# Reshaping a minibinder's interface, swap by swap

The target was a glutamine amidotransferase domain-containing protein from Eubacteriales.

Target sequence: MVLYLGGKELYAFIAQTGAVLSCDVGEENIEKIIIAEASENAISAVKFAMDNQIPLLGVLDGYQGVICAFGGECAPVECAEGKQEWAVIDADMPVFKGLESVVKVCRGSPVALVEETKPQELDCIARAETGEVLAVRNVLSSGGYGDIYAVNFYIHSSLTPNGIDIINNFLNL

Starting minibinder: SRLELMLRYLMAEVRQALRNMREIADDDDDDDEDERRRRRRYFREGLRRLRRLLRRIMEALEEAARQ

Backbone model:
């Protein structure tokens, strides 16, 4: 069971993999969490995932939600939301398994982590060609403890060709 | 080029890792045992990450030199 907090388009994209989704935060059999919002529920979901060692992926507004949950700040950046651009990813990361280190992404929300506020709990695992942090992972995920990820690009867009690979990699954690 | 993008990413991450490790070292004066243990874990993870990033830089440079 995947707990999902977000919009309809990403829901449909995830569901096409055959994943069983629930939007009910009270669900008992949560194995994975995907958040695409920066709500209080999304921040609570990050803490729940950490406490119960449940993998979590934040997407778009969920990227801001994850960063805020760890005490970091995001600020507006000048980017063309929805534009296809090059990004550099850390291909050693489990969610990026099998991908090239330089990939195309559909740019997400026009915000980015203020790097001076980056929490010690988070590492950057992707950057835009222009330098903005596009993805983070919690530092203590190594060794099989809970994996918290966030990405700020439209993983469900055709302009993110590897988006389905990222979702499948996450679901197979 | 792909190499240039990759090296810019790796260098940015090396700088960030060094910054994080410096900040961890600066904060240990008044902590209790649990906080010290937590910071030691983060410091070890920072060293592990730094080693991996430096290895990737060296591999990229070696590959470019073979061209």

Nothing here was measured; every structure and every effect on binding is a prediction.

## Trial 1: R49N

R49N was predicted to bind worse than the starting design, which remained the template for further swaps. On the binder's second helix, R49 had rested against the target's D123, formed a salt bridge with it and hydrogen-bonded to the backbone of C124. Asparagine instead hydrogen-bonded to the target's D123 and R137, while the binder's R52 ended up near the similarly charged R137. The shorter, neutral side chain probably could not replace arginine's reach and charge.

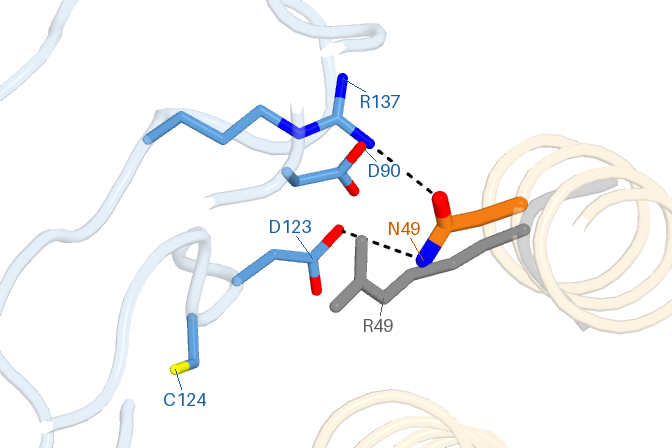
R49N, with the old side chain in gray, the new one in orange and target residues D90, D123, C124 and R137 in blue. These views use one predicted model apiece and draw its polar contacts as dashes; the discussion ignores those that don't recur across predictions.

## Trial 2: N20S

N20S, on the first helix, was predicted to be neutral and was not kept. Asparagine had only brushed the target's K118 and Q120, and serine only brushed K118. Exchanging small polar residues at such a peripheral site apparently mattered little.

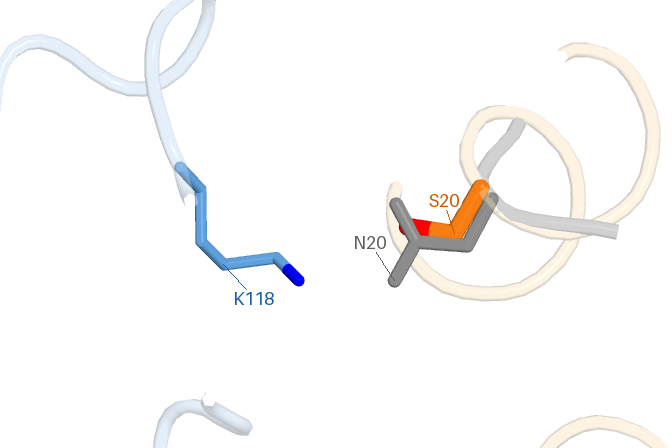
N20S beside target residue K118.

## Trial 3: D27L+E45L+R56L

D27L+E45L+R56L was inferior by the score. Binder position 27 made no lasting contact in either form. On the second helix, L45 kept glutamate's contact with the target's V139 and added G143, but L56 gave up arginine's salt bridge to the target's D90 and merely grazed D92. The bridge from the binder's R38 to the target's E121 also disappeared. Lost charge pairing may have contributed, though this trial could not separate the swaps.

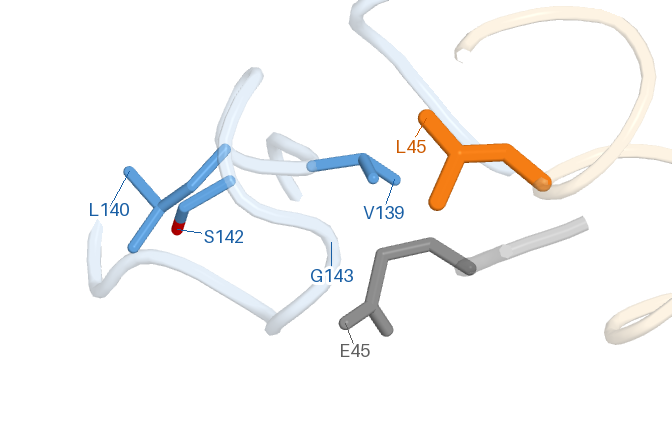
E45L with target residues V139, L140, S142 and G143.

## Trial 4: Y9W+E23D+D27E

With Y9W+E23D+D27E, the design was less likely to bind, by the model. Y9, on the binder's first helix, had nestled against the target's V88, I125, A126 and R127 and hydrogen-bonded to the C124 backbone. Tryptophan retained much of that packing and reached D90, but lost A126 and the hydrogen bond. Neither D23 nor E27 of the binder held a stable contact. That made Y9W the likeliest cause, since its larger ring lacks tyrosine's hydroxyl, but it was not tested alone.

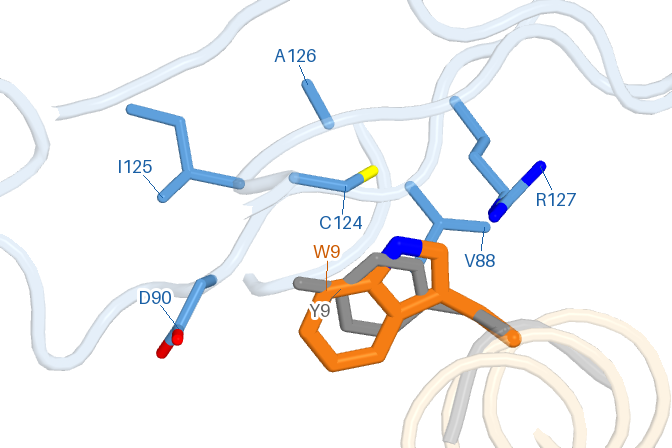
Y9W among target residues V88, D90 and C124 through R127.

## Trial 5: L5Y+Y9D+R52H

L5Y+Y9D+R52H was predicted to be strongly deleterious. The variant could not be placed reliably on the target, leaving only the old contacts as clues. The binder's L5 had leaned on the target's E129, its Y9 had lain against the target's strands, and its R52 had paired with the target's D90 and D92. Aspartate offers no ring for packing and histidine is mostly uncharged, so several interactions may have failed together.

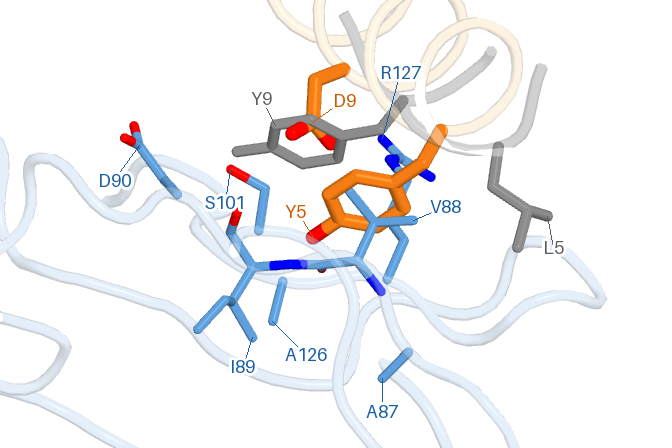
Y9D and L5Y overlaid on the template's pose, with target residues including V88, D90, S101 and R127.

## Trial 6: R52M

R52M made the design less likely to bind, by the model. Arginine had reached from the second helix to form salt bridges with D90 and D92 on a target loop, whereas methionine only skimmed D92. Methionine is long and flexible but uncharged, which suggested that this acidic loop needed the positive charge.

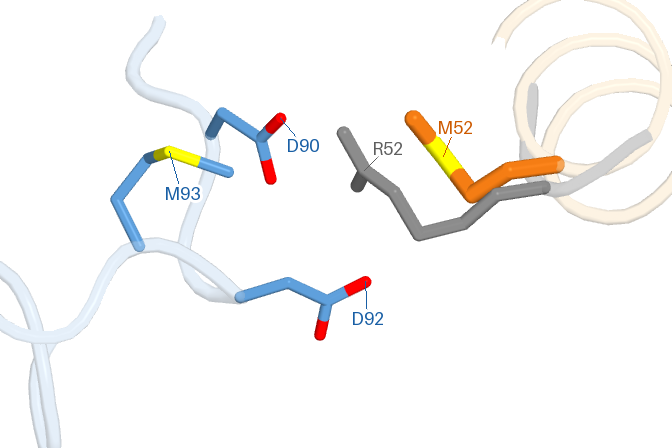
R52M near target residues D90, D92 and M93.

## Trial 7: E45L

On its own, E45L was predicted to bind worse. Leucine again touched the target's V139 and G143, where glutamate had packed only against V139. Nearby, however, the binder's Y42 lost its packing against the target's V139 and L140, and the binder's R41 also let go of L140. New contacts, including a hydrogen bond from Y42 to the target's E121, apparently did not compensate. A swap can add hydrophobic contact while unsettling its neighbors.

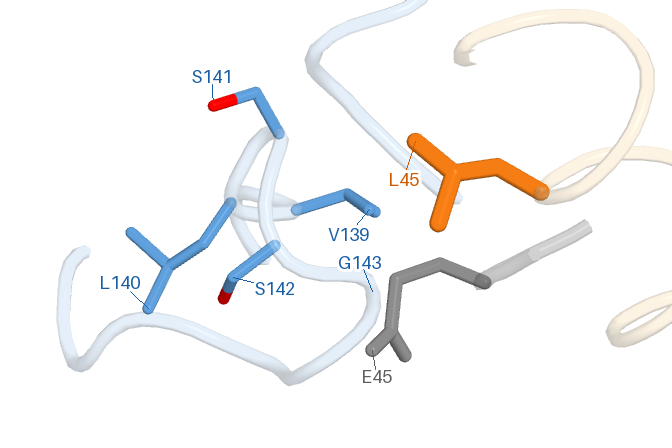
E45L alongside target residues V139 through G143.

## Trial 8: G46F

G46F was predicted to bind better and became the template. Glycine had made no stable contact, and phenylalanine only grazed the target's D123, so direct contact hardly explained the gain. Glycine tends to destabilize helices, and replacing it may have steadied the second helix or adjusted how the binder sat.

Contacts did shift elsewhere. The binder's L5 gained packing against the target's W86 and V102, and its Q16 gained a hydrogen bond to the target's E115, while its Y9 lost packing against the target's I125 and A126.

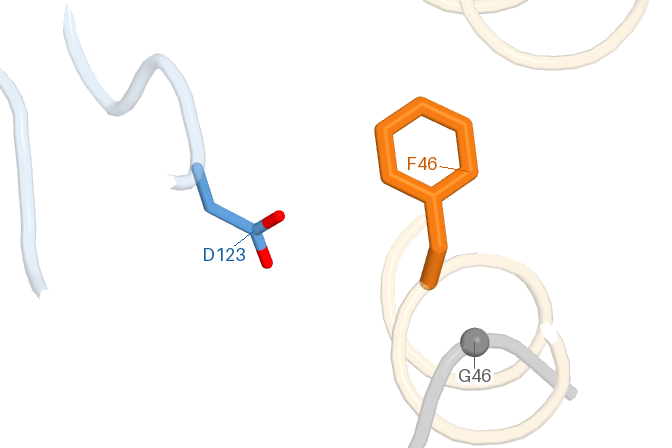
G46F beside target residue D123.

## Trial 9: Q16I+R38K+Y42F

Against the new template, Q16I+R38K+Y42F was far inferior by the score. Packing survived: the binder's I16 still met the target's K118, its K38 met the target's S141, and its F42 kept all of tyrosine's packing partners. What vanished were the hydrogen bonds from Q16 to the target's E115 and from Y42 to the target's S141 backbone. Those polar links may have mattered, although no single swap could be blamed.

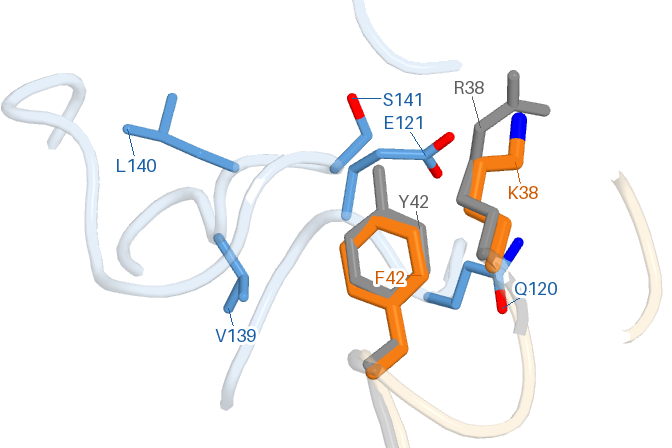
Y42F and R38K with target residues Q120, E121, V139, L140 and S141.

## Trial 10: Y42K+F46V+R52Q

By the model, Y42K+F46V+R52Q was much less likely to bind. No trustworthy arrangement of the complex emerged. The swaps removed the Y42 ring that had rested on the target's Q120, E121 and V139 through S141, along with the R52 charge facing the target's D90 and D92. They also replaced F46 with valine, a relatively poor helix former. Any of these could have contributed.

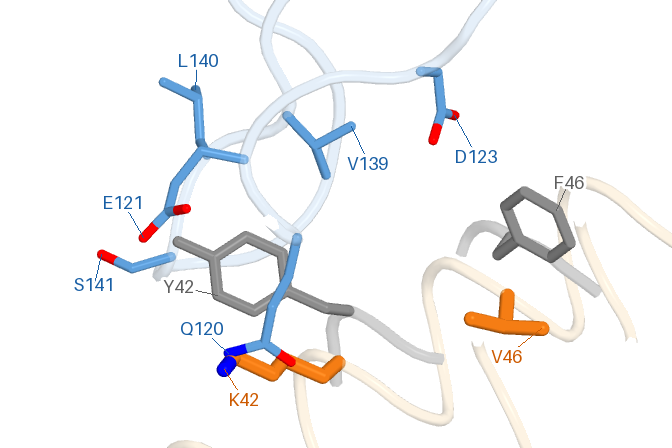
Y42K and F46V overlaid on the template's pose, with target residues Q120, E121, D123 and V139 through S141.

## Trial 11: R52S

R52S was predicted to be deleterious. Serine hydrogen-bonded to the target's D92 but could not reproduce arginine's salt bridges to D90 and D92. A hydrophobic replacement and a polar one had now each fallen short, strengthening the inference that charge mattered here.

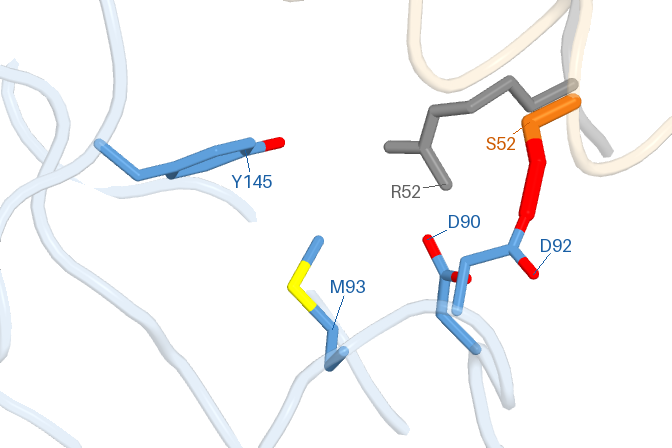
R52S with target residues D90, D92, M93 and Y145.

## Trial 12: L5F+E13L+E45Y

The variant carrying L5F+E13L+E45Y was predicted to bind far worse, and its position on the target was uncertain. In the template, L5 had fitted against the target's W86, V102 and E129, the binder's E13 had formed a salt bridge with the target's R127, and its E45 had lightly touched the target's V139 and G144. Losing the bridge or crowding the interface with larger rings were both plausible causes.

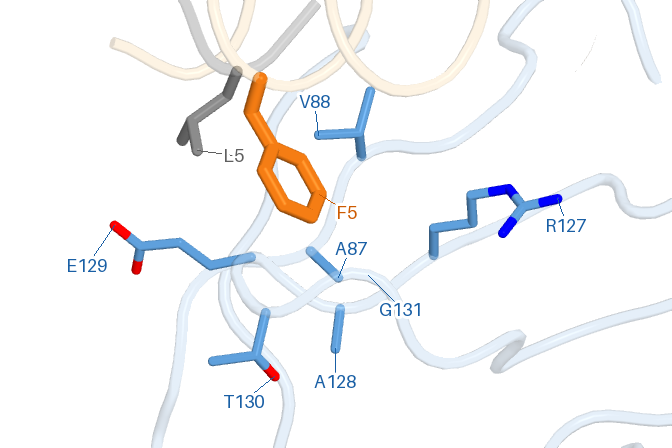
L5F overlaid on the template's pose, with target residues A87, V88 and R127 through G131.

## Trial 13: Y9E

Y9E alone was predicted to be highly deleterious, and it yielded no dependable model of the complex. In this template, tyrosine had packed against the target's V88, D90 and R127 and hydrogen-bonded to the backbone of C124 and I125. Glutamate removed the ring and would have put a negative charge near D90. Together with the earlier variants at this position, the result pointed to Y9 as an anchor.

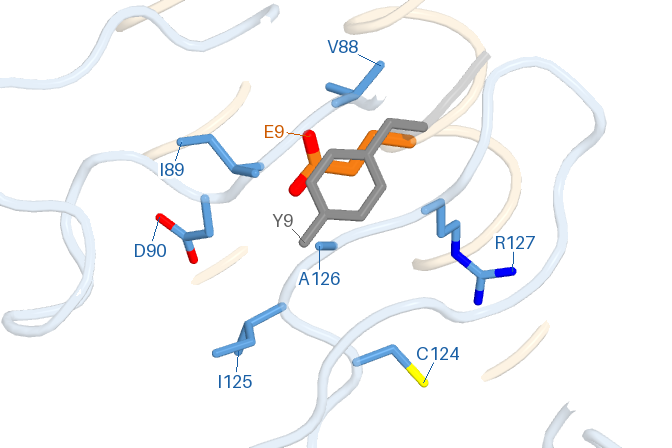
Y9E overlaid on the template's pose, with target residues V88 through D90 and C124 through R127.

## Trial 14: Y9A+R39L+R49W

By the score, Y9A+R39L+R49W was far inferior. Its placement was too uncertain for new contacts to be read. Alanine stripped away the Y9 ring, and tryptophan replaced an arginine that, in this template, paired with the target's D90 and hydrogen-bonded to the C124 backbone. The binder's R39 had scarcely reached the target's Q120, so the other swaps were the stronger suspects.

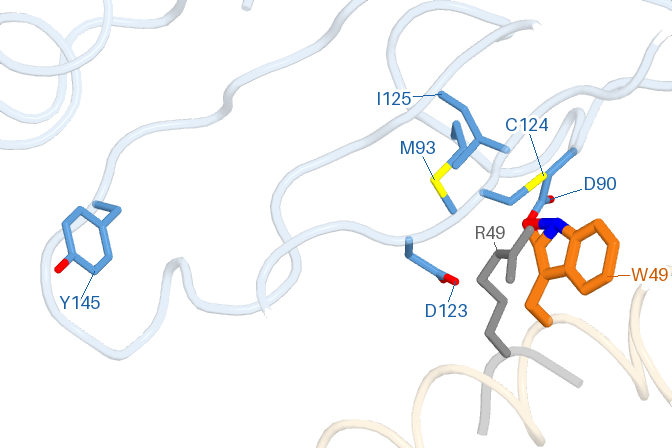
R49W with target residues D90, M93, D123, C124, I125 and Y145.

## Trial 15: R2K+A17Q+R41S

R2K+A17Q+R41S was predicted to be beneficial, and all three swaps joined G46F in the template. At the start of the first helix, K2 kept arginine's contact with the target's V102 and restored a salt bridge to E100 seen in the starting design. On the second helix, S41 retained arginine's hydrogen bond to the target's S141 backbone and added one to the G143 backbone, a plausible fit for a small hydroxyl against a loop. Binder position 17 made no lasting contact before or after.

Elsewhere, the binder's Y9 regained packing against the target's I125 and A126, while its Y42 lost the hydrogen bond to the target's S141, suggesting that this bond was dispensable. The gain could not be assigned to any one swap.

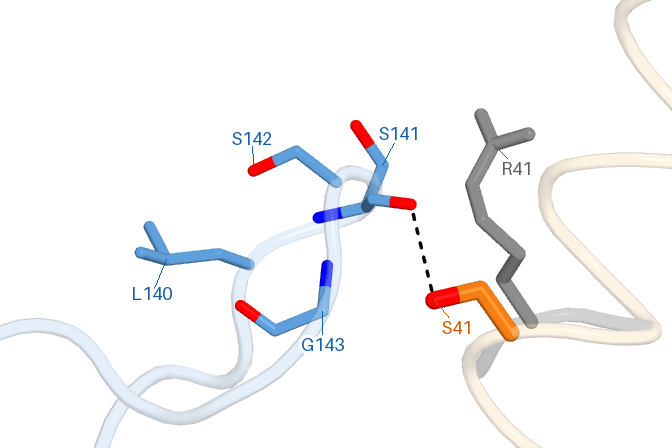
R41S beside target residues L140 through G143.

## Trial 16: A12I

A12I left the design far less likely to bind, by the model, and was not kept. Both alanine and isoleucine lay against the target's R127, but other first-helix contacts changed. The binder's L5 lost the target's V88 and V102, its Q16 lost a hydrogen bond to the target's E115 backbone, and its E13 came close to that same acidic residue. The bulkier, branched side chain may have wedged the helix out of position.

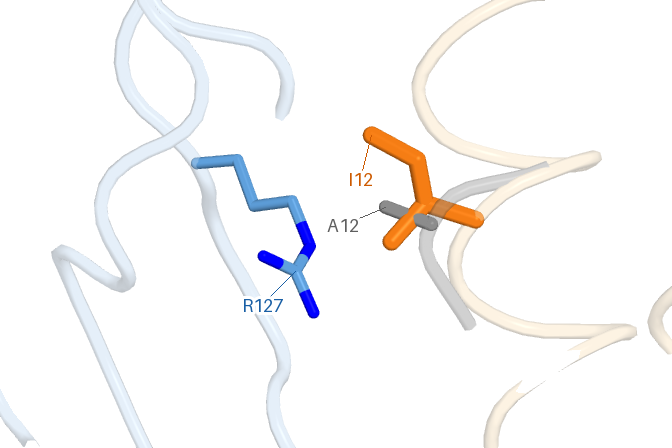
A12I beside target residue R127.

## What this target wants from a binder

The best design carried R2K+A17Q+R41S+G46F. It was predicted to bind far better than the starting design, and its interface was modelled with confidence.

Final sequence: SKLELMLRYLMAEVRQQLRNMREIADDDDDDDEDERRRRRSYFREFLRRLRRLLRRIMEALEEAARQ

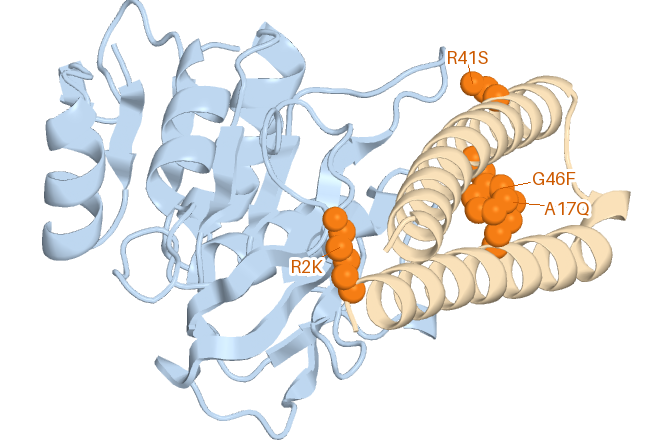
The whole final complex, with the target in pale blue, the binder in pale orange and the side chains changed from the start as orange spheres.

On the binder's first helix, the predictions favor tyrosine at position 9, lying against the target's V88 and I125 through R127 and hydrogen-bonding to the C124 backbone. They also favor a small alanine at 12, facing the target's R127. Less directly, they support leucine at 5 for hydrophobic packing, a positive residue at 2 for the target's E100, glutamate at 13 for its R127 and glutamine at 16 for its E115.

On the second helix, the predictions favor arginines at 49 and 52, and perhaps 56, facing the target's acidic D90 and D92 loop. They prefer glutamate to leucine at 45 and phenylalanine to glycine at 46. Serine at 41 and tyrosine at 42 appear to suit the target's V139 through G143 stretch, though neither position was varied alone.

By these predictions, the changes to avoid are an acidic residue at 9, extra bulk at 12, neutral replacements at 49 or 52, and trading the interface's charged side chains for hydrophobic ones.